Engineer: The target is a PadR-like family transcriptional regulator from the Terrabacteria group.

Target sequence: MSALTPDETILGLLASQPQHGYQLLETFNQPDHLGNVWNLSTSQLYAVLKRLEREGWITGQQMISDTAPARTEYAITDAGARHLQAWLGEEHPSSSIRRVRVEFLSRMYVAQRLNLPAAPIISRQRESCKEAQARLLNGRHDDAAGIGWLAMELANAQLEAVLKWIDQCEMALSSPLHK

Starting binder: MSLREFAEEEAERLRRELEREYGVEVDVPEITYSEDPDSGSIRIRYLFFFADPSGNFLVESATVEYRQ

Here is the predicted structure of the unmutated complex.
Amino acid sequence: MSALTPDETILGLLASQPQHGYQLLETFNQPDHLGNVWNLSTSQLYAVLKRLEREGWITGQQMISDTAPARTEYAITDAGARHLQAWLGEEHPSSSIRRVRVEFLSRMYVAQRLNLPAAPIISRQRESCKEAQARLLNGRHDDAAGIGWLAMELANAQLEAVLKWIDQCEMALSSPLHK
Amino acid sequence: MSLREFAEEEAERLRRELEREYGVEVDVPEITYSEDPDSGSIRIRYLFFFADPSGNFLVESATVEYRQ
């Protein structure tokens, strides 16, 4: 049911500065930014922007220029900022691998753009993954050569890899001066 | 005092007020300008995102007016 959408990520970019749709699209397509996290087409981006406007989370103003095509500059509203705040502070982030790859990295990117500490985001994600792993291991059974056991072993291996990767993220962010 | 100088001085005053209130460092805000075409006043909107000492993320906004 819950769709994985770029809505809050876009709110975060607009909270760092008002900008045009093409600037947002550029961020979502650049590998050094969100290009390895999201894959958004132009039409998908503008559909999201229209939805965010209808929800009252952003405003758009059309800018007219003699030297460039007309374009809309978007800015976050107070309501959008409160939604973004709640999303950044999510106490129970998903531990699924797909959502960790997208949502955790998106929260980390937005926090960086807003000059917010990464530690609360990392801590909550680690805790959710540890809880998922504990539930998985506590439910282990010695079923005779079952596909269910293989599925549980794969799920545990994935959580171990994610937890190790989260630790690496924390170490990388705590050592910026060795460059 | 120019608009830019006024906006930056007010941003610093608000930033320090938040730092005193929450006991944390607060970074510079996003600043947005708009003009009321009827009055000629310029509205300056400040948006602050920061974290409190417990790591909770917070948002604060303020608006001031500048007369030309």

Analyst: All structures and binding effects here come from computation, not measurement.

Engineer: The first step makes Phe57Tyr and Ser61Arg in the binder's third strand. Phe57 lies against target Leu88, Leu116, Pro117, Pro120 and Ile121, with a backbone hydrogen bond to Gln85, while Ser61 grazes target Asp78. What happens?

Analyst: Predicted affinity falls sharply, so the start remains the running best. No reliable pose emerges to explain why.

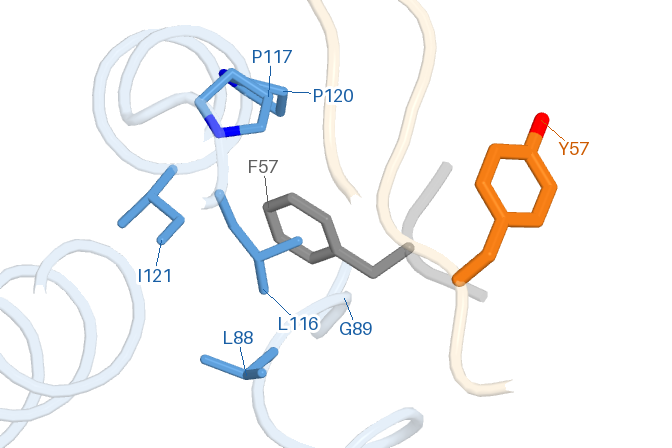
Phe57Tyr is overlaid on the earlier pose near target Leu88 and Pro117, with the old side chain gray, the new orange and the target blue. Throughout, dashed lines are the polar contacts of just the one model drawn; only those that persist from model to model count as bonds in the text.

Engineer: What about Gly55Tyr and Val59Trp in that strand? Gly55 skims target Pro120, and Val59 rests on target Ala81, Arg82 and Gln85.

Analyst: They bring a steep fall in predicted affinity. The binder cannot be placed with confidence; perhaps the rings lack room.

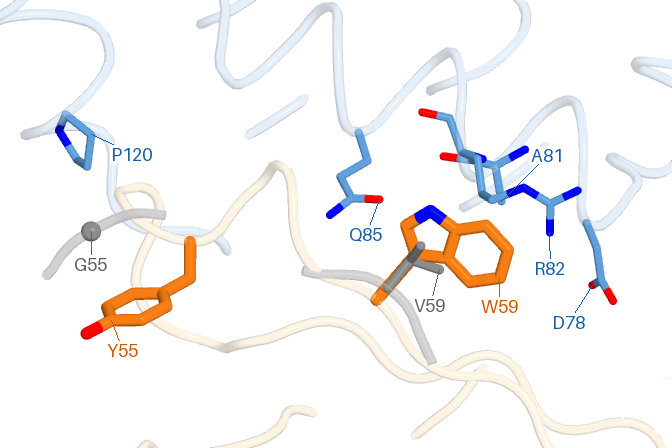
Val59Trp and Gly55Tyr are overlaid on the earlier pose near target Ala81, Gln85 and Pro120.

Engineer: Suppose Phe57Tyr comes with Tyr33Leu, at a first-strand position without steady target contact?

Analyst: Predicted affinity rises, making this the running best. Tyr57 keeps the old contacts, reaches target Gly89 and hydrogen-bonds to the target's Pro117 backbone. Leu33 makes no steady contact, so the new hydroxyl plausibly helps, and Ser61Arg becomes the likelier cause of the earlier loss.

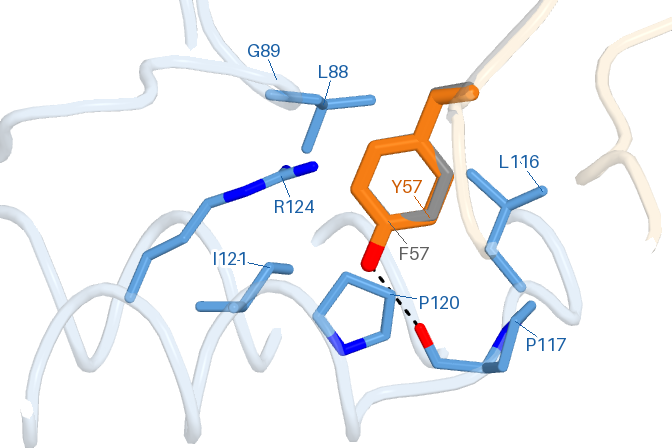
Phe57Tyr is shown with target Gly89, Pro117 and Pro120.

Engineer: Next come Asp27Ser and Phe49Leu. Loop residue Asp27 hydrogen-bonds to target Asn115; second-strand Phe49 sits among target Ala15, Ala81, Leu84, Gln85, Leu114 and Leu116.

Analyst: Predicted affinity holds about level, and neither is kept. Both new residues make only glancing contact, which leaves the tolerance unexplained.

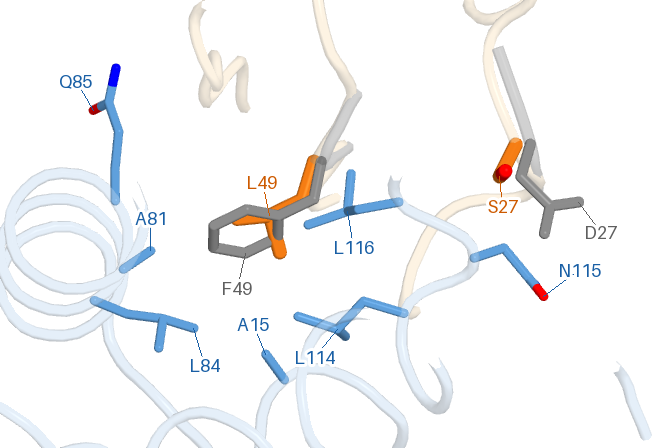
Phe49Leu and Asp27Ser appear with target Leu84, Leu114 and Asn115.

Engineer: And Leu47Val with Asn56Asp? Second-strand Leu47 leans on target Ala81, and third-strand Asn56 brushes target Arg124.

Analyst: There is a large fall in predicted affinity. Val47 hardly reaches target Ala81, while Asp56 forms a salt bridge with target Arg124 but lies near target Glu91. Lost packing, charge repulsion or both may outweigh the bridge.

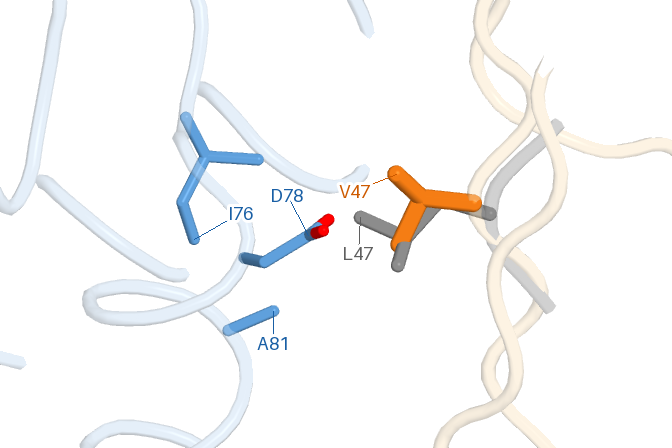
Leu47Val is shown beside target Ile76, Asp78 and Ala81.

Engineer: How does Phe49Leu fare with neighboring Phe50Lys? Phe50 only grazes target Leu116.

Analyst: Predicted affinity falls a long way, with no dependable pose. Since Phe49Leu is tolerated in its earlier pairing, suspicion rests on the lysine.

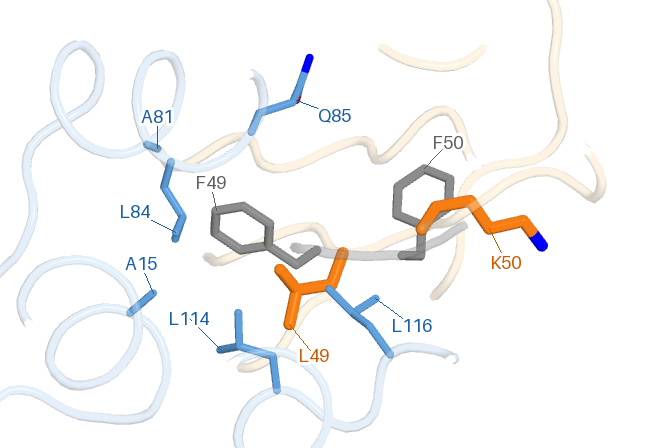
Phe49Leu and Phe50Lys appear with target Leu84, Leu114 and Leu116.

Engineer: Take Arg45Leu and Ala51Arg in the second strand. Arg45 forms a salt bridge with target Asp78 and hydrogen-bonds to the target's Ile76 backbone; Ala51 meets target Pro117.

Analyst: Predicted affinity falls heavily, and the pose is uncertain. Leucine may offer nothing to replace those contacts, and arginine may crowd the proline.

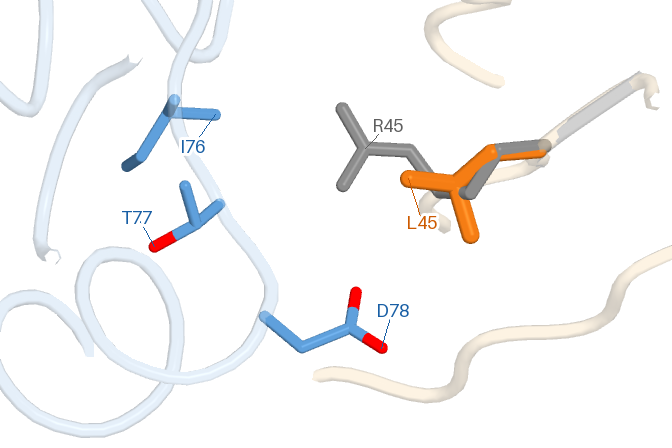
Arg45Leu is overlaid on the earlier pose near target Ile76, Thr77 and Asp78.

Engineer: Now consider Phe50His, Tyr57Phe and Leu58His. Tyr57 bonds to the target's Pro117 backbone, while Phe50 and third-strand Leu58 brush target Leu116 and Gln85 respectively.

Analyst: The fall in predicted affinity is large. Phe57 loses that bond and target Gly89, though hydrogen bonds appear elsewhere. Both histidines stay peripheral, so they may instead unsettle the binder's fold.

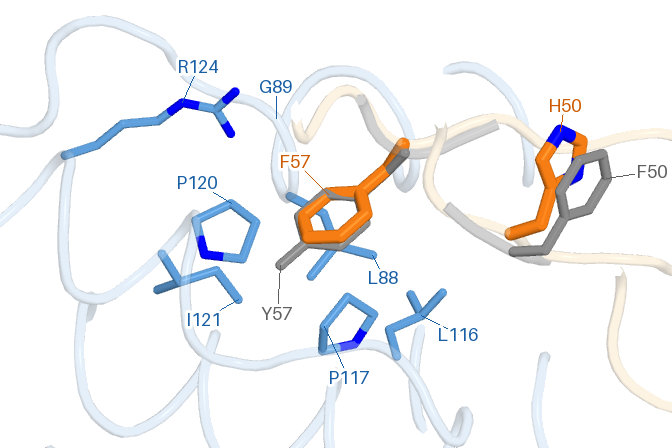
Tyr57Phe and Phe50His appear with target Gly89, Leu116 and Pro117.

Engineer: What of Arg4Glu in the helix, with Thr32Ala and Ser34Phe in the first strand? None of the old residues steadily contacts the target.

Analyst: Predicted affinity is essentially unchanged, so the running best stands. Ala32 skims target Pro18 and Phe34 skims target Thr59, apparently too lightly to matter.

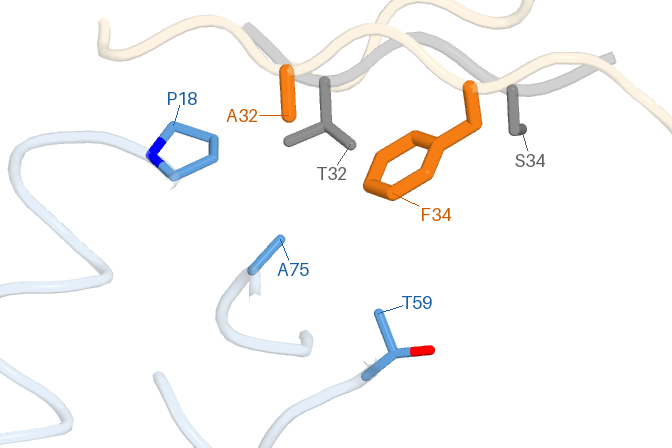
Ser34Phe and Thr32Ala are shown with target Pro18, Thr59 and Ala75.

Engineer: And Ser34Phe paired with Glu30Thr? Glu30, also in the first strand, rests against target Ala15 and Pro18.

Analyst: Predicted affinity rises, and both substitutions are kept. Thr30 hydrogen-bonds to the backbone of target Ala15 and Ser16, and binder Leu47 now reaches Ala15 too. Phe34 only brushes target Thr59 and Gln61, so threonine's short reach and hydroxyl probably supply the gain.

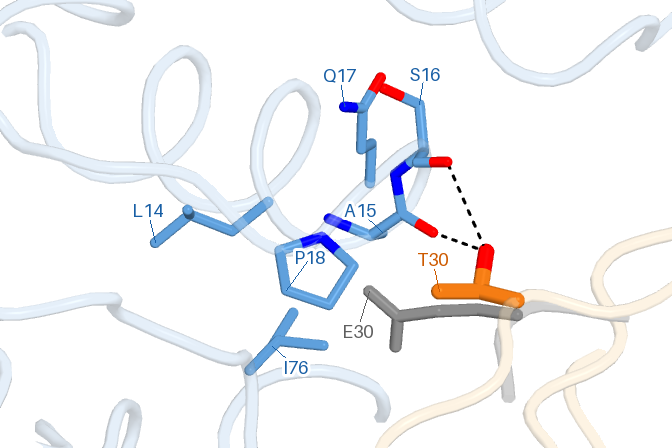
Glu30Thr is shown beside target Ala15, Ser16 and Pro18.

Engineer: How about Leu33Arg, Leu47Ala and Leu58Thr? Leu47 covers target Ala15 and Ala81; Leu33 skims target Gln61, and Leu58 target Gln85.

Analyst: This step sees predicted affinity fall. Arg33 gains a backbone hydrogen bond to target Gln61 and Thr58 stays marginal, but Ala47 loses steady contact and Thr30 drops its bond to target Ser16. Alanine may simply be too short.

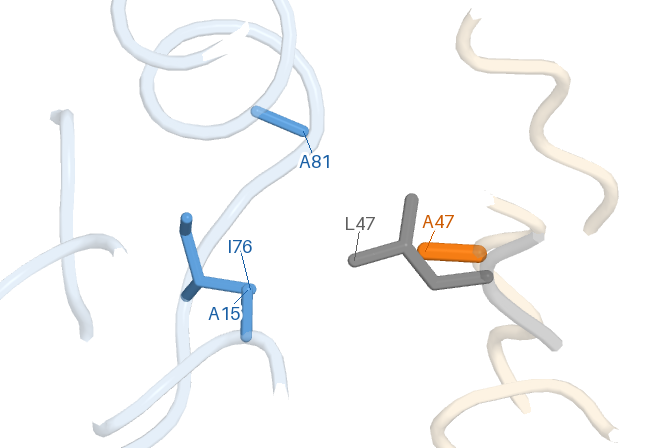
Leu47Ala appears with target Ala15, Ile76 and Ala81.

Engineer: What follows from Asn56Ala and Tyr57Asn? Asn56 grazes target Arg124, while Tyr57 fills the patch around target Leu88 and Pro117.

Analyst: Predicted affinity falls steeply. Ala56 has no steady contact, and Asn57 keeps only the backbone bond to target Gln85. Losing the ring's hydrophobic packing is the likely cost.

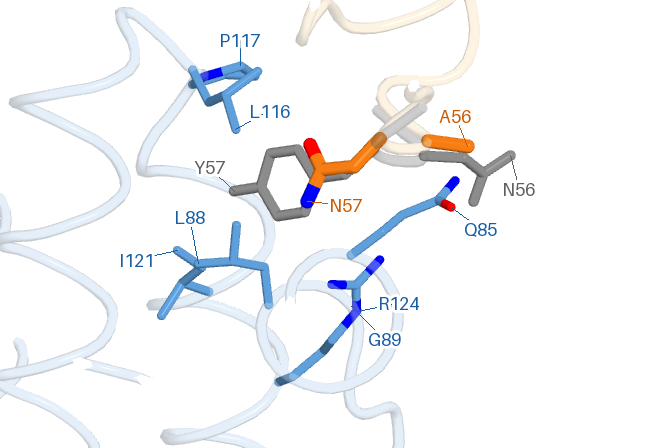
Tyr57Asn and Asn56Ala are shown with target Leu88, Pro117 and Arg124.

Engineer: Next are Thr30Glu, Phe34Lys and Val59Gln. Thr30 bonds to target Ala15 and Ser16, Phe34 brushes target Thr59 and Gln61, and Val59 meets target Gln85.

Analyst: A sharp fall in predicted affinity results. Glu30 shifts to target Pro18 and forfeits both bonds, which probably contributes. Lys34 just skims target Gln61, while Gln59 contacts target Ala81 and Gln85.

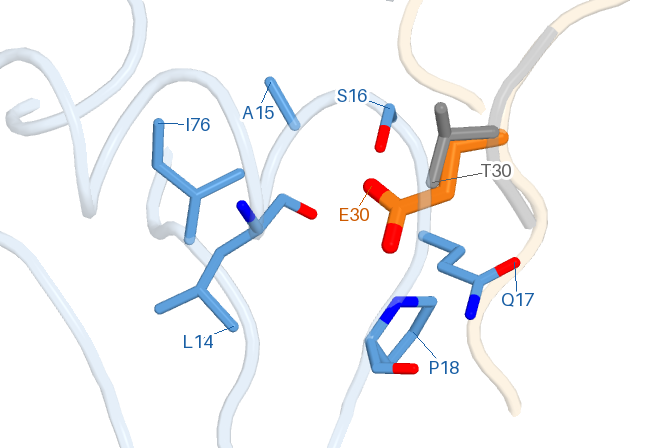
Thr30Glu appears beside target Ala15, Ser16 and Pro18.

Engineer: What about Thr32Ala, Glu35Pro and Arg45Phe? Thr32 grazes target Pro18 and Ala75, first-strand Glu35 has no steady contact, and Arg45 holds target Ile76 and Asp78.

Analyst: Predicted affinity rises, and all three join the running best. Phe45 lies across target Thr77 and Asp78, while Ala32 and Pro35 touch only lightly. Binder Leu33 gains a backbone hydrogen bond to target Gln61, and Phe34 settles onto target Thr59. Ring packing and a better-seated first strand may together outweigh the lost salt bridge.

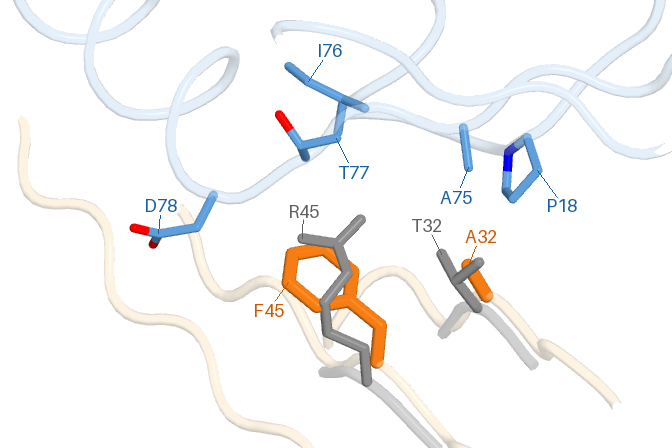
Arg45Phe and Thr32Ala are shown with target Pro18, Thr77 and Asp78.

Engineer: And Tyr57Val with Leu58Thr? The tyrosine spans its hydrophobic patch, and the leucine brushes target Gln85.

Analyst: Predicted affinity falls. Val57 still meets target Gln85, Leu88 and Leu116 but loses Gly89, Pro117, Pro120 and Ile121, while Thr58 remains peripheral. Valine seems to replace only part of the ring.

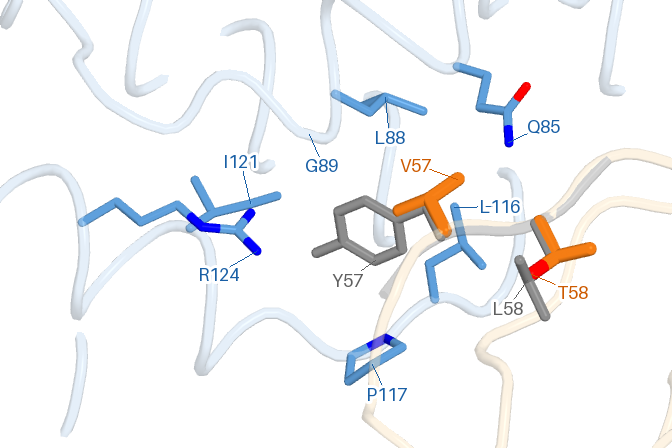
Tyr57Val and Leu58Thr appear with target Gln85, Leu88 and Leu116.

Engineer: How do Thr30Asn and Phe50Leu fare? Thr30 bonds to target Ala15 and Ser16, and Phe50 skims target Leu116.

Analyst: Together they make predicted affinity fall heavily. Asn30 keeps the bond to Ala15 but merely rests on Ser16, and Tyr57 loses its bond to target Gln85. Leu50 still skims the target, though it may support the binder's sheet less well.

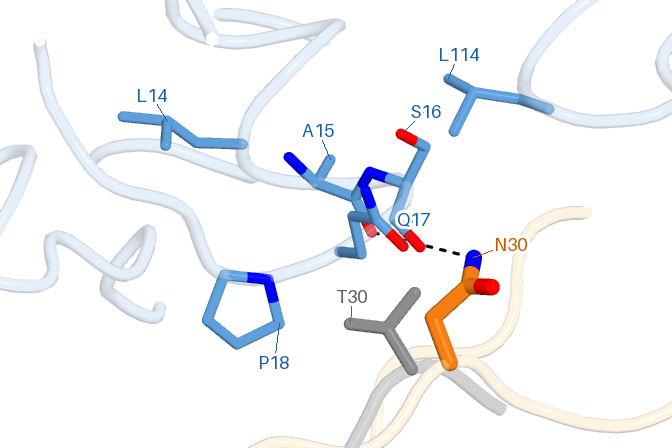
Thr30Asn is shown with target Ala15, Ser16 and Gln17.

Engineer: What of Phe45Ile and Leu58Gln? Phe45 covers target Thr77 and Asp78, and Leu58 grazes target Gln85.

Analyst: Predicted affinity falls sharply. Ile45 makes no steady contact, suggesting that a branched chain cannot reach where the flat ring does. Gln58 still grazes the target but could share the blame.

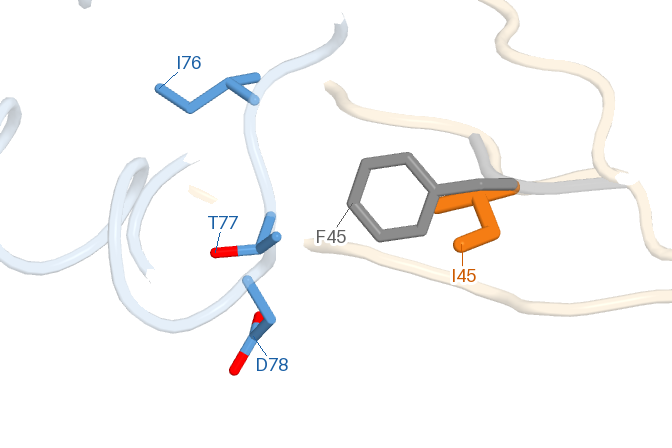
Phe45Ile appears beside target Ile76, Thr77 and Asp78.

Engineer: Which design comes out best overall?

Analyst: The one carrying Glu30Thr, Thr32Ala, Tyr33Leu, Ser34Phe, Glu35Pro, Arg45Phe and Phe57Tyr. Its predicted affinity is far above the start's, and its interface is confidently modelled.

Final binder: MSLREFAEEEAERLRRELEREYGVEVDVPTIALFPDPDSGSIRIFYLFFFADPSGNYLVESATVEYRQ

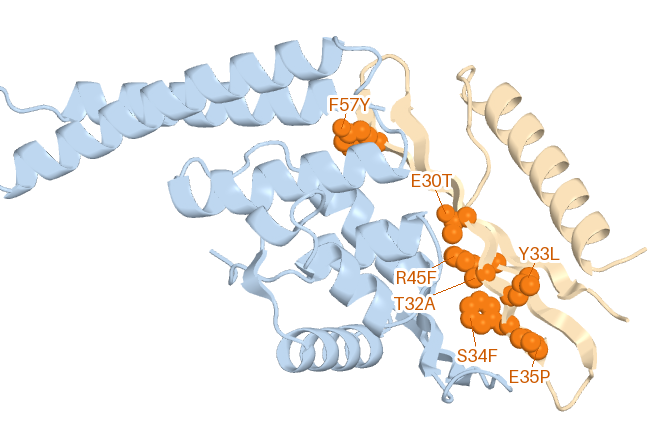
The final complex shows the target pale blue and the binder pale orange, with side chains that differ from the start as orange spheres.

Engineer: So what does this target want from a binder?

Analyst: The predictions favor tyrosine at binder position 57, covering the hydrophobic patch around target Leu88 and Leu116 while bonding to the Pro117 backbone. They favor threonine at 30 for the backbone of target Ala15 and Ser16, phenylalanine at 45 over target Thr77 and Asp78, and leucine's reach at 47. Binder Phe49 and Val59 add packing, although leucine at 49 is tolerated in one pairing.

They disfavor smaller residues at 47 and 57, glutamate or asparagine at 30, leucine or isoleucine at 45, bulky additions at 51, 55, 59 and 61, and replacing Phe50 or Leu58. Because every step combines substitutions, each single-position preference remains an inference.